The target was a DUF1828 domain-containing protein from Snodgrassella, a domain whose family name marks its function as unknown. The chain modelled may be only one domain of the full protein.

Target sequence: MTNNEELTLTEDDWEIERRDDGRILLFSPYKIVSGENFCLFLTVNDEEFYLTDDNYVAMTFSQRGWDIPEEVIDELNSWASAKYKYARLTSSGEIIASSGSGNRWALLIAVNEARLLATLMRVKYYIRNRKDLCRTLLQDGL

The binder was an 86-residue minibinder built from four helices.

Starting design: MEELLKELKKKLKEAMEKSDNIDQEEAEEYMDFLEAIFKAAKKEGNKKFVNVVKSALDYAKNAPNVDPSDVLTIALFVLNEYEELE

This is the structural model for those sequences.
């Protein structure tokens, strides 16, 4: 395996792990609503790449009683179409990004875009659940 | 940056004690706080937090249908993310 520094992911400290299923796990320092770290699975085939969160972010919302409405998915995809080159949501809220050109620059952009989508999905969740966020942050020291 | 975050938390606490709704002028004040926090985070080299604040600001400024109460929630989200990234 080549040096992990050759797969530098922007200015963030992402970790890389090869999985038993042949995919590469990209482990980010960013949190999702469960408190776990946001992760992406990378498949590289020839000069193409495919990124997915395996629908995990949306699943964590569903476990908390919020199935992402179709209108929210459409809104975030309208945002992504205007602002992002690679990252999108599937109809089930899965974060995906792909390119027919697997150069490192395109991959770095795609990873950052997927992370930004995950952040925006969290924002939409908290817009619906602001009271719980307020209670935790404003009463427990922050 | 830490002082800005403490001021933001105090302002949010006061706003939530009165009402969880704010007007456009109040929303603009929160946007100014987030801009200042973004610049301070950049200057201090807090890369992960910079990325969070930038995405929150870009969304708050440019997304359709972001009302003043949503800006309040975005500010709360930024505080939450700071604590989680620390």
């Amino acid at each position: 395996m080549t040096n992990n520094e050759e797969l530098t992911l922007t200015e963030d400290d992402w970790e890389i792990e090869r999985r038993d299923d042949g995919r590469i796990l990209l482990f980010s320092p960013y949190k999702i609503v469960s408190g776990e770290n946001f992760c992406l699975f990378l498949t590289v085939n020839d000069e193409e790449f495919y990124l997915t969160d395996d629908n995990y972010v949306a699943m964590t919302f569903s476990q908390r009683g919020w199935d992402i409405p179709e209108e929210v998915i459409d809104e975030l995809n309208s945002w992504a179409s205007a602002k992002y080159k690679y990252a999108r949501l599937t109809s089930s809220g899965e974060i995906i990004a792909s390119s027919g050109s697997g150069n490192r620059w395109a991959l770095l952009i795609a990873v950052n875009e997927a992370r930004l989508l995950a952040t925006l999905m969290r924002v939409k969740y908290y817009i619906r659940n602001r009271k719980d966020l307020c209670r935790t942050l404003l009463q427990d020291g922050l | 940056m830490e002082e800005l975050l403490k001021e933001l938390k105090k302002k949010l606490k006061e706003a939530m004690e009165k009402s969880d709704n704010i007007d456009q002028e109040e929303a603009e004040e929160y946007m100014d706080f987030l801009e200042a926090i973004f610049k301070a985070a950049k200057k201090e080299g807090n890369k992960k937090f910079v990325n969070v604040v930038k995405s929150a600001l870009d969304y708050a400024k440019n997304a359709p249908n972001v009302d003043p109460s949503d800006v309040l929630t975005i500010a709360l989200f930024v505080l939450n993310e700071y604590e989680e990234l620390e």

The site lay mostly on target helices. Its greasy part included L116, L120, V123, I127, L133, C134, L137 and L138, with W79 at one side and the loop residues P29, Y30 and L142 at the edges. Positive charge ran through it at R115, R122, K124, R130 and K131. The starting binder met this surface mainly with helices 1, 3 and 4. Both the complexes and the outcomes below were computed, by scoring interfaces that a model had generated; nothing was measured.

Step 1 made two substitutions in the template, N51L on binder helix 3 and L85I near the end of helix 4. By the score the pair was neither superior nor inferior, so the template stayed as it was. N51 had sat close to the target's Y30, R115 and L116 without firm contact, and L51 rested on T10 instead. L85 had touched Y30, a contact that I85 did not keep. The small gain and small loss may have offset each other.

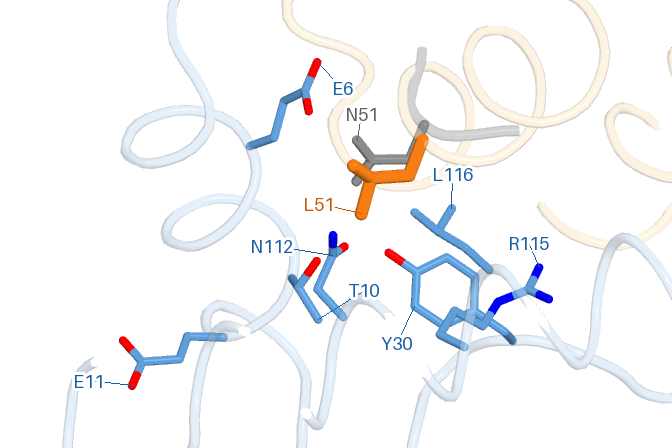
Close-up of N51L, with the old side chain gray, the new one orange and target residues including T10, Y30, R115 and L116 blue. Here and below, any dashes link polar atoms that lie close in one sampled model; the description keeps to bonds found in a majority of the models.

Step 2 combined D20W, in a binder loop, with K48Y on helix 3. The modelled interface deteriorated, and the template was kept. D20 had formed a salt bridge with the target's R130, and its backbone had hydrogen-bonded to the same residue. W20 lay against R130, C134 and L138 but carried no charge to pair with the arginine, which probably cost something. Y48 held on to Y30 and lost P29. The two effects were not separated.

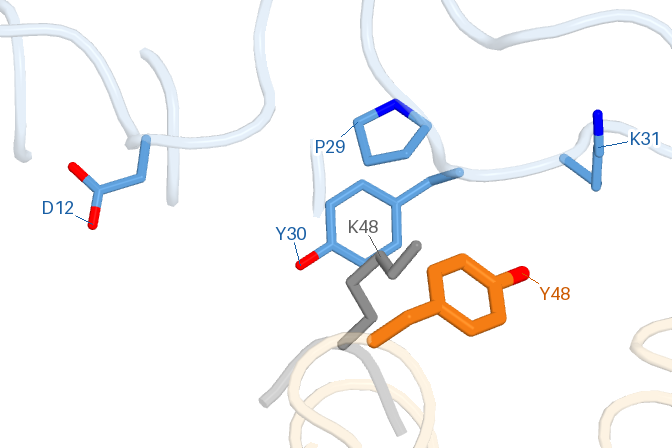
Close-up of K48Y, with target residues D12, P29, Y30 and K31.

Step 3 tested V52I alone, on helix 3. The complex was predicted to be about as stable as before, and the template did not change. V52 had packed against the target's Y30, and I52 did the same. The likely reason is that the two side chains are both branched and greasy, and differ by a single carbon.

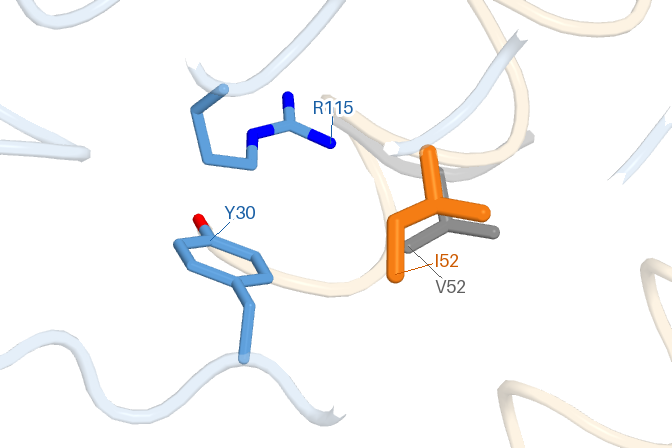
Close-up of V52I, with target residues Y30 and R115.

Step 4 paired Y59R on helix 3 with L72E on helix 4. It was predicted to destabilize the complex by a large margin, and was dropped. Y59 had packed on the target's W79 and L120 and hydrogen-bonded to E75 and K124; L72 had only come near R130. With both substitutions in place, the model could not settle either new side chain against the target. An arginine beside K124 would bring like charges together, a plausible part of the loss, though L72E may have contributed.

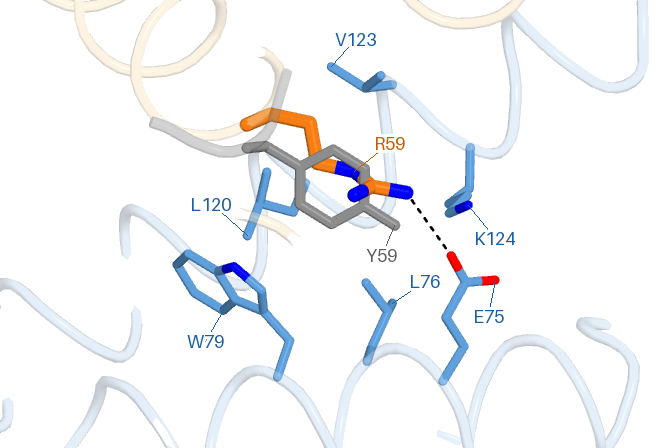
Close-up of Y59R, with target residues E75, W79, L120, V123 and K124.

Step 5 put E81P and E83Q into helix 4 together. The result was far inferior by the score, and the template stood. E81 had made a salt bridge with the target's R122, and E83 had rested on L142; neither replacement was placed reliably. Proline fits poorly inside a helix and has no charge to offer R122, so E81P is the likelier culprit, but the pair was never split.

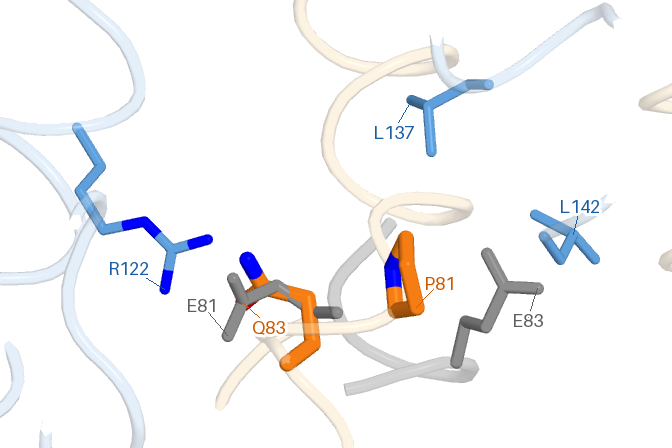
Close-up of E81P and E83Q, with target residues R122, L137 and L142.

Step 6 was a single substitution, S55T, on helix 3. It was predicted to bind more tightly, by a plain margin, and became the new template. S55 had sat near the target's L116, T119 and L120 without pressing on them; T55 packed on all three. The extra methyl group probably filled space beside these residues. Elsewhere N80 picked up a hydrogen bond to Y126, while T73 lost its hydrogen bond to R130.

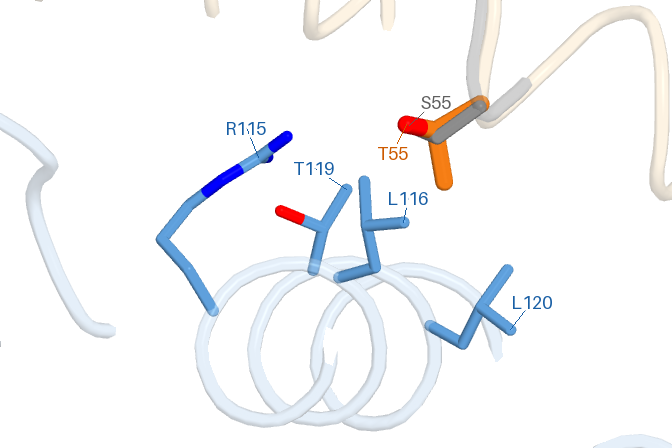
Close-up of S55T, with target residues R115, L116, T119 and L120.

Step 7 returned to position 51 with N51K, now on the S55T template. No real change was predicted in binding, and the template was retained. In place of the loose approach of N51 to Y30, R115 and L116, K51 formed a salt bridge with the target's D12. One charged pair at the rim, perhaps largely exposed to water, may add little.

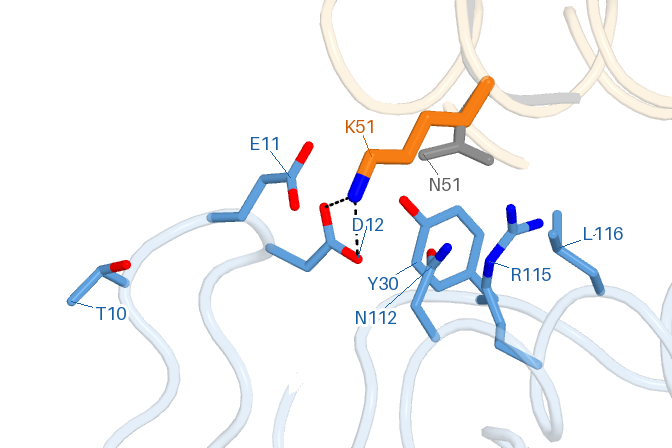
Close-up of N51K, with target residues D12, Y30, R115 and L116.

Step 8 placed two glycines in helix 4, N80G and E83G. By the score this design was level with the template, which was kept. N80 had hydrogen-bonded to the target's Y126 and packed on Y126 and L137; G80 merely sat near them. E83 had been close to L142, and G83 reached nothing. E84 also lost its salt bridge with R122, while T73 regained a hydrogen bond to R130. The contacts alone do not explain why so much could go at no predicted cost.

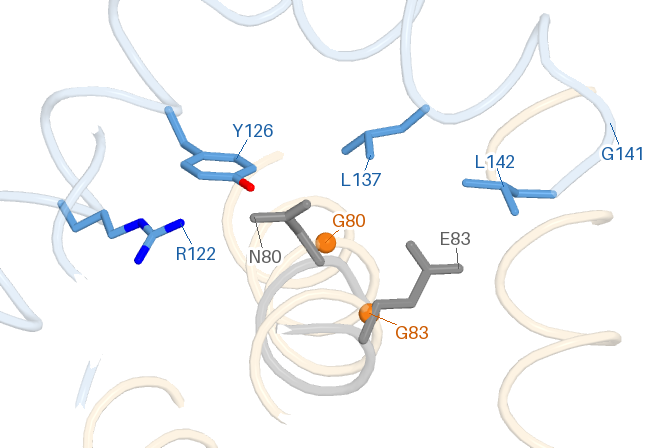
Close-up of N80G and E83G, with target residues R122, Y126, L137 and L142.

Step 9 came back to position 59 with Y59I. The modelled interface deteriorated, and the template was left alone. Y59 had packed on the target's W79, L120 and K124 and hydrogen-bonded to K124. I59 touched L120 and V123 but lost W79 and K124. It was greasy enough for the leucine, yet it had no aromatic ring to lay against the tryptophan, which may be what was missed.

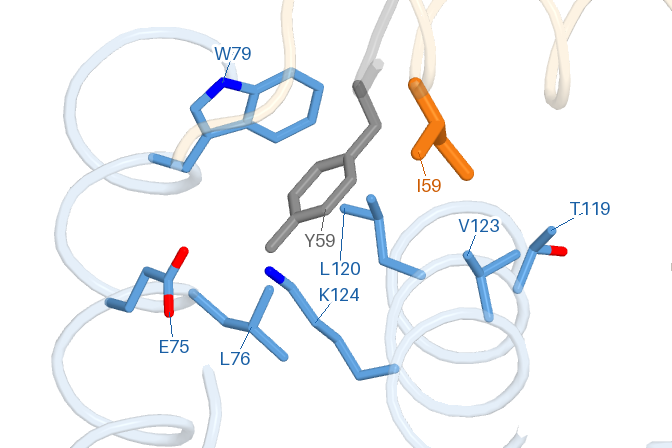
Close-up of Y59I, with target residues W79, L120, V123 and K124.

Step 10 changed F77 on helix 4 to leucine, F77L. The outcome was a tie by the score, so the template went forward unaltered. F77 had packed on the target's T119, R122, V123 and Y126, and L77 kept all of these but T119. Leucine is smaller but still greasy, which probably sufficed here.

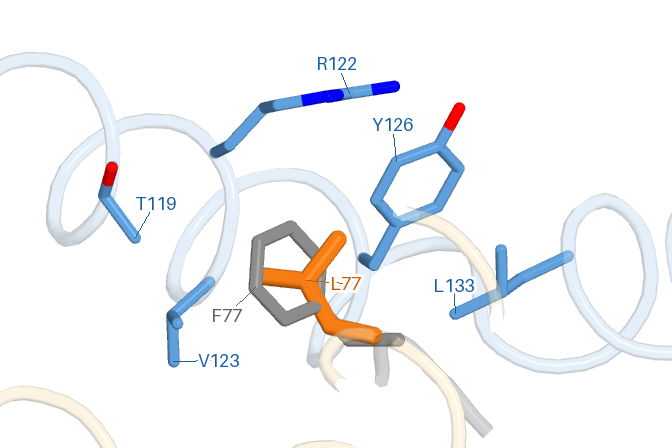
Close-up of F77L, with target residues T119, R122, V123 and Y126.

Step 11 joined D58V on helix 3 with E84R on helix 4. Together they were predicted to bind more weakly, and the template was not replaced. V58 still packed on the target's W79, as D58 had. E84 had made a salt bridge with R122 and packed on K31; R84 hydrogen-bonded to the backbone of I32 but set a second positive charge close to R122. That repulsion is the more likely cause, though D58V cannot be cleared.

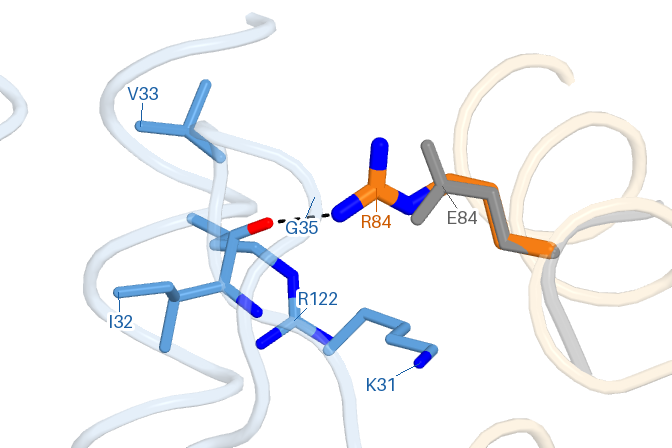
Close-up of E84R, with target residues K31, I32 and R122.

Step 12 tried Y59F, which removes only the hydroxyl group of Y59. The predicted stability of the complex held level, and the template stayed. F59 lost the hydrogen bond to the target's K124 but still packed on W79, L120 and K124, and added L76 and V123. Set beside Y59I, this suggests that the ring matters more at this position than the hydroxyl.

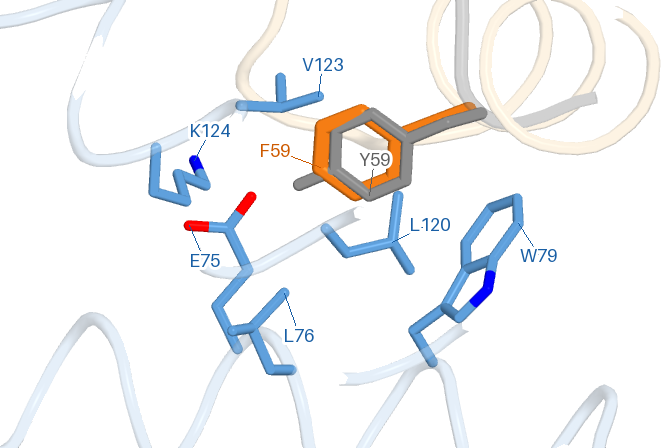
Close-up of Y59F, with target residues L76, W79, L120, V123 and K124.

Step 13 made S69N and T73G together on helix 4. The pair was predicted to stabilize the complex by a large margin, and it became the new template, with S55T still in place. S69 had only approached the target's R130, and N69 packed on it. T73 had packed on Y126, I127 and R130, whereas G73 sat near them without firm contact. Nearby, I74 shifted from V123 to I127. Losing the bulk at 73 may have let the helix sit better, but the contacts do not account for so large a gain, and neither substitution can claim it alone.

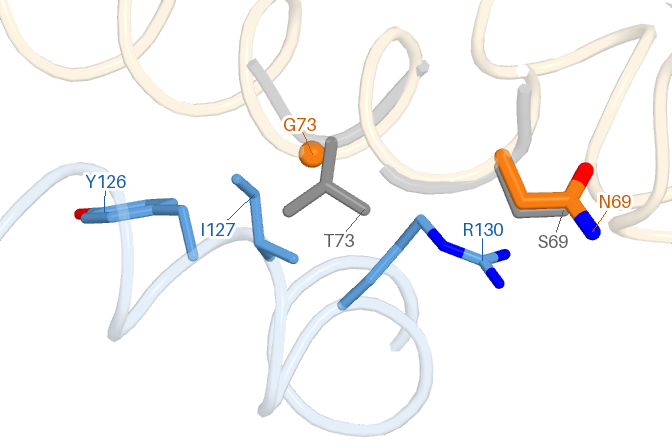
Close-up of T73G and S69N, with target residues Y126, I127 and R130.

Step 14 combined F33L on helix 2 with L79H on helix 4. It was neither superior nor inferior by the score, and the template remained. Position 33 had no steady contact with the target before or after. L79 had been near L138, and H79 packed on it, while K9 lost its own contact with L138. One contact replaced another, which fits the flat result.

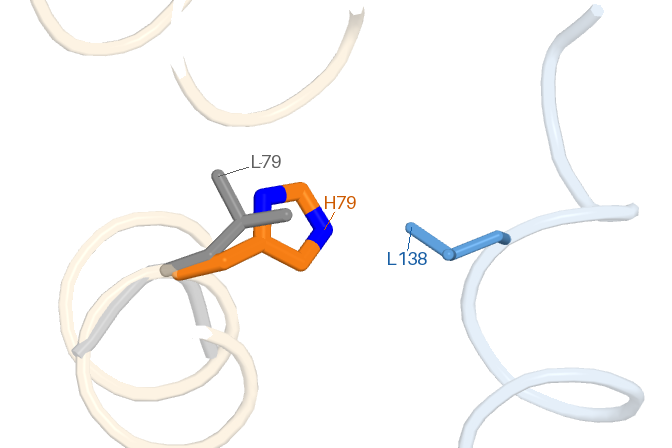
Close-up of L79H, with target residue L138.

Step 15 paired L12G on helix 1 with D70S on helix 4. The complex was predicted to be less stable, and the template was kept. S70 packed on the target's I127 just as D70 had, and position 12 was only close to L138 in either form. The direct contacts therefore explain little. Glycine loosens helices and removes leucine's greasy bulk, so L12G is the natural suspect, without proof.

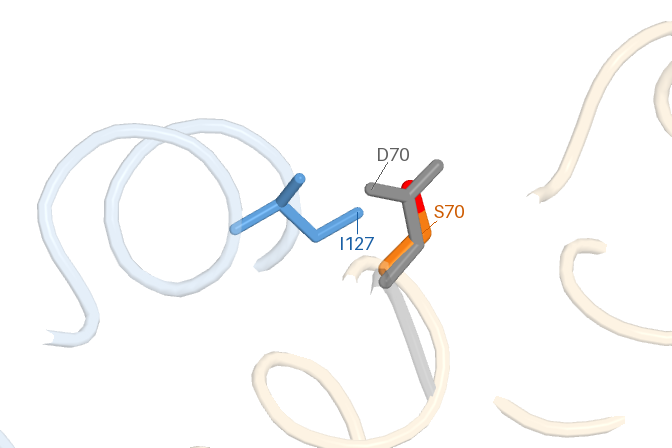
Close-up of D70S, with target residue I127.

Step 16 set M16F on helix 1 beside V52I on helix 3. The prediction showed no meaningful difference, and the template was not changed. M16 had packed on the target's C134; F16 kept that contact and added R130. I52 stayed on Y30, as it had in step 3. One large greasy side chain seems to have served about as well as another at position 16.

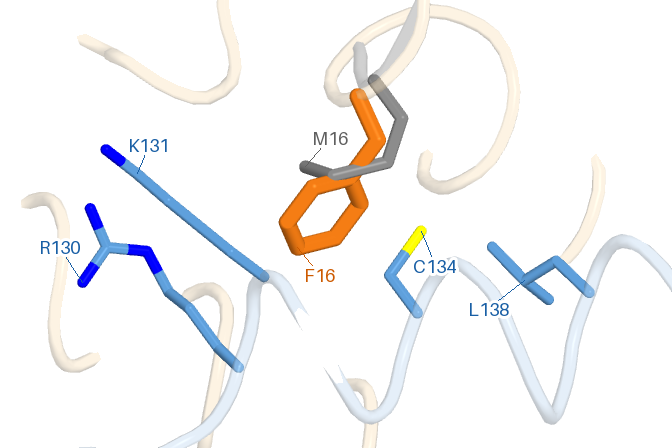
Close-up of M16F, with target residues R130, K131, C134 and L138.

The best design overall was the template from step 13, which carries S55T, S69N and T73G. It was predicted to bind far more tightly than the starting design.

Final design: MEELLKELKKKLKEAMEKSDNIDQEEAEEYMDFLEAIFKAAKKEGNKKFVNVVKTALDYAKNAPNVDPNDVLGIALFVLNEYEELE

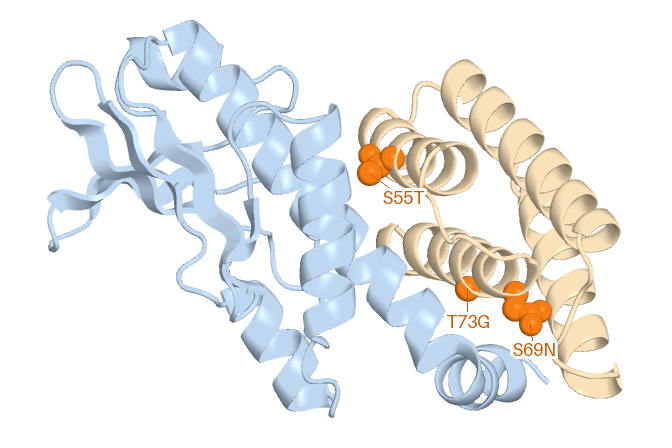
The whole final complex, with the target pale blue, the binder pale orange and the side chains that differ from the start shown as orange spheres.

For this target, the predictions favor a binder that fills the greasy helical surface closely and sets negative charge against its arginines. Position 55 gives the cleanest lesson: threonine, slightly larger than serine, suits the patch of L116, T119 and L120. Position 59 wants an aromatic ring against W79 and L120; tyrosine and phenylalanine scored alike, isoleucine was worse, and arginine did badly in a pair. Position 77 accepts phenylalanine or leucine, position 52 valine or isoleucine, and position 16 probably methionine or phenylalanine. Asparagine at 69 with glycine at 73 is favored as a pair, with the credit unresolved.

Acids at 20, 81 and 84 appear worth keeping, since each faced R130 or R122 and each paired change that removed one scored worse, though none was tested alone. Positions 51, 80 and 83 look tolerant, provided the helix is respected. The things to avoid are added positive charge near K124 or R122 and, with less certainty, proline at 81 and glycine at 12.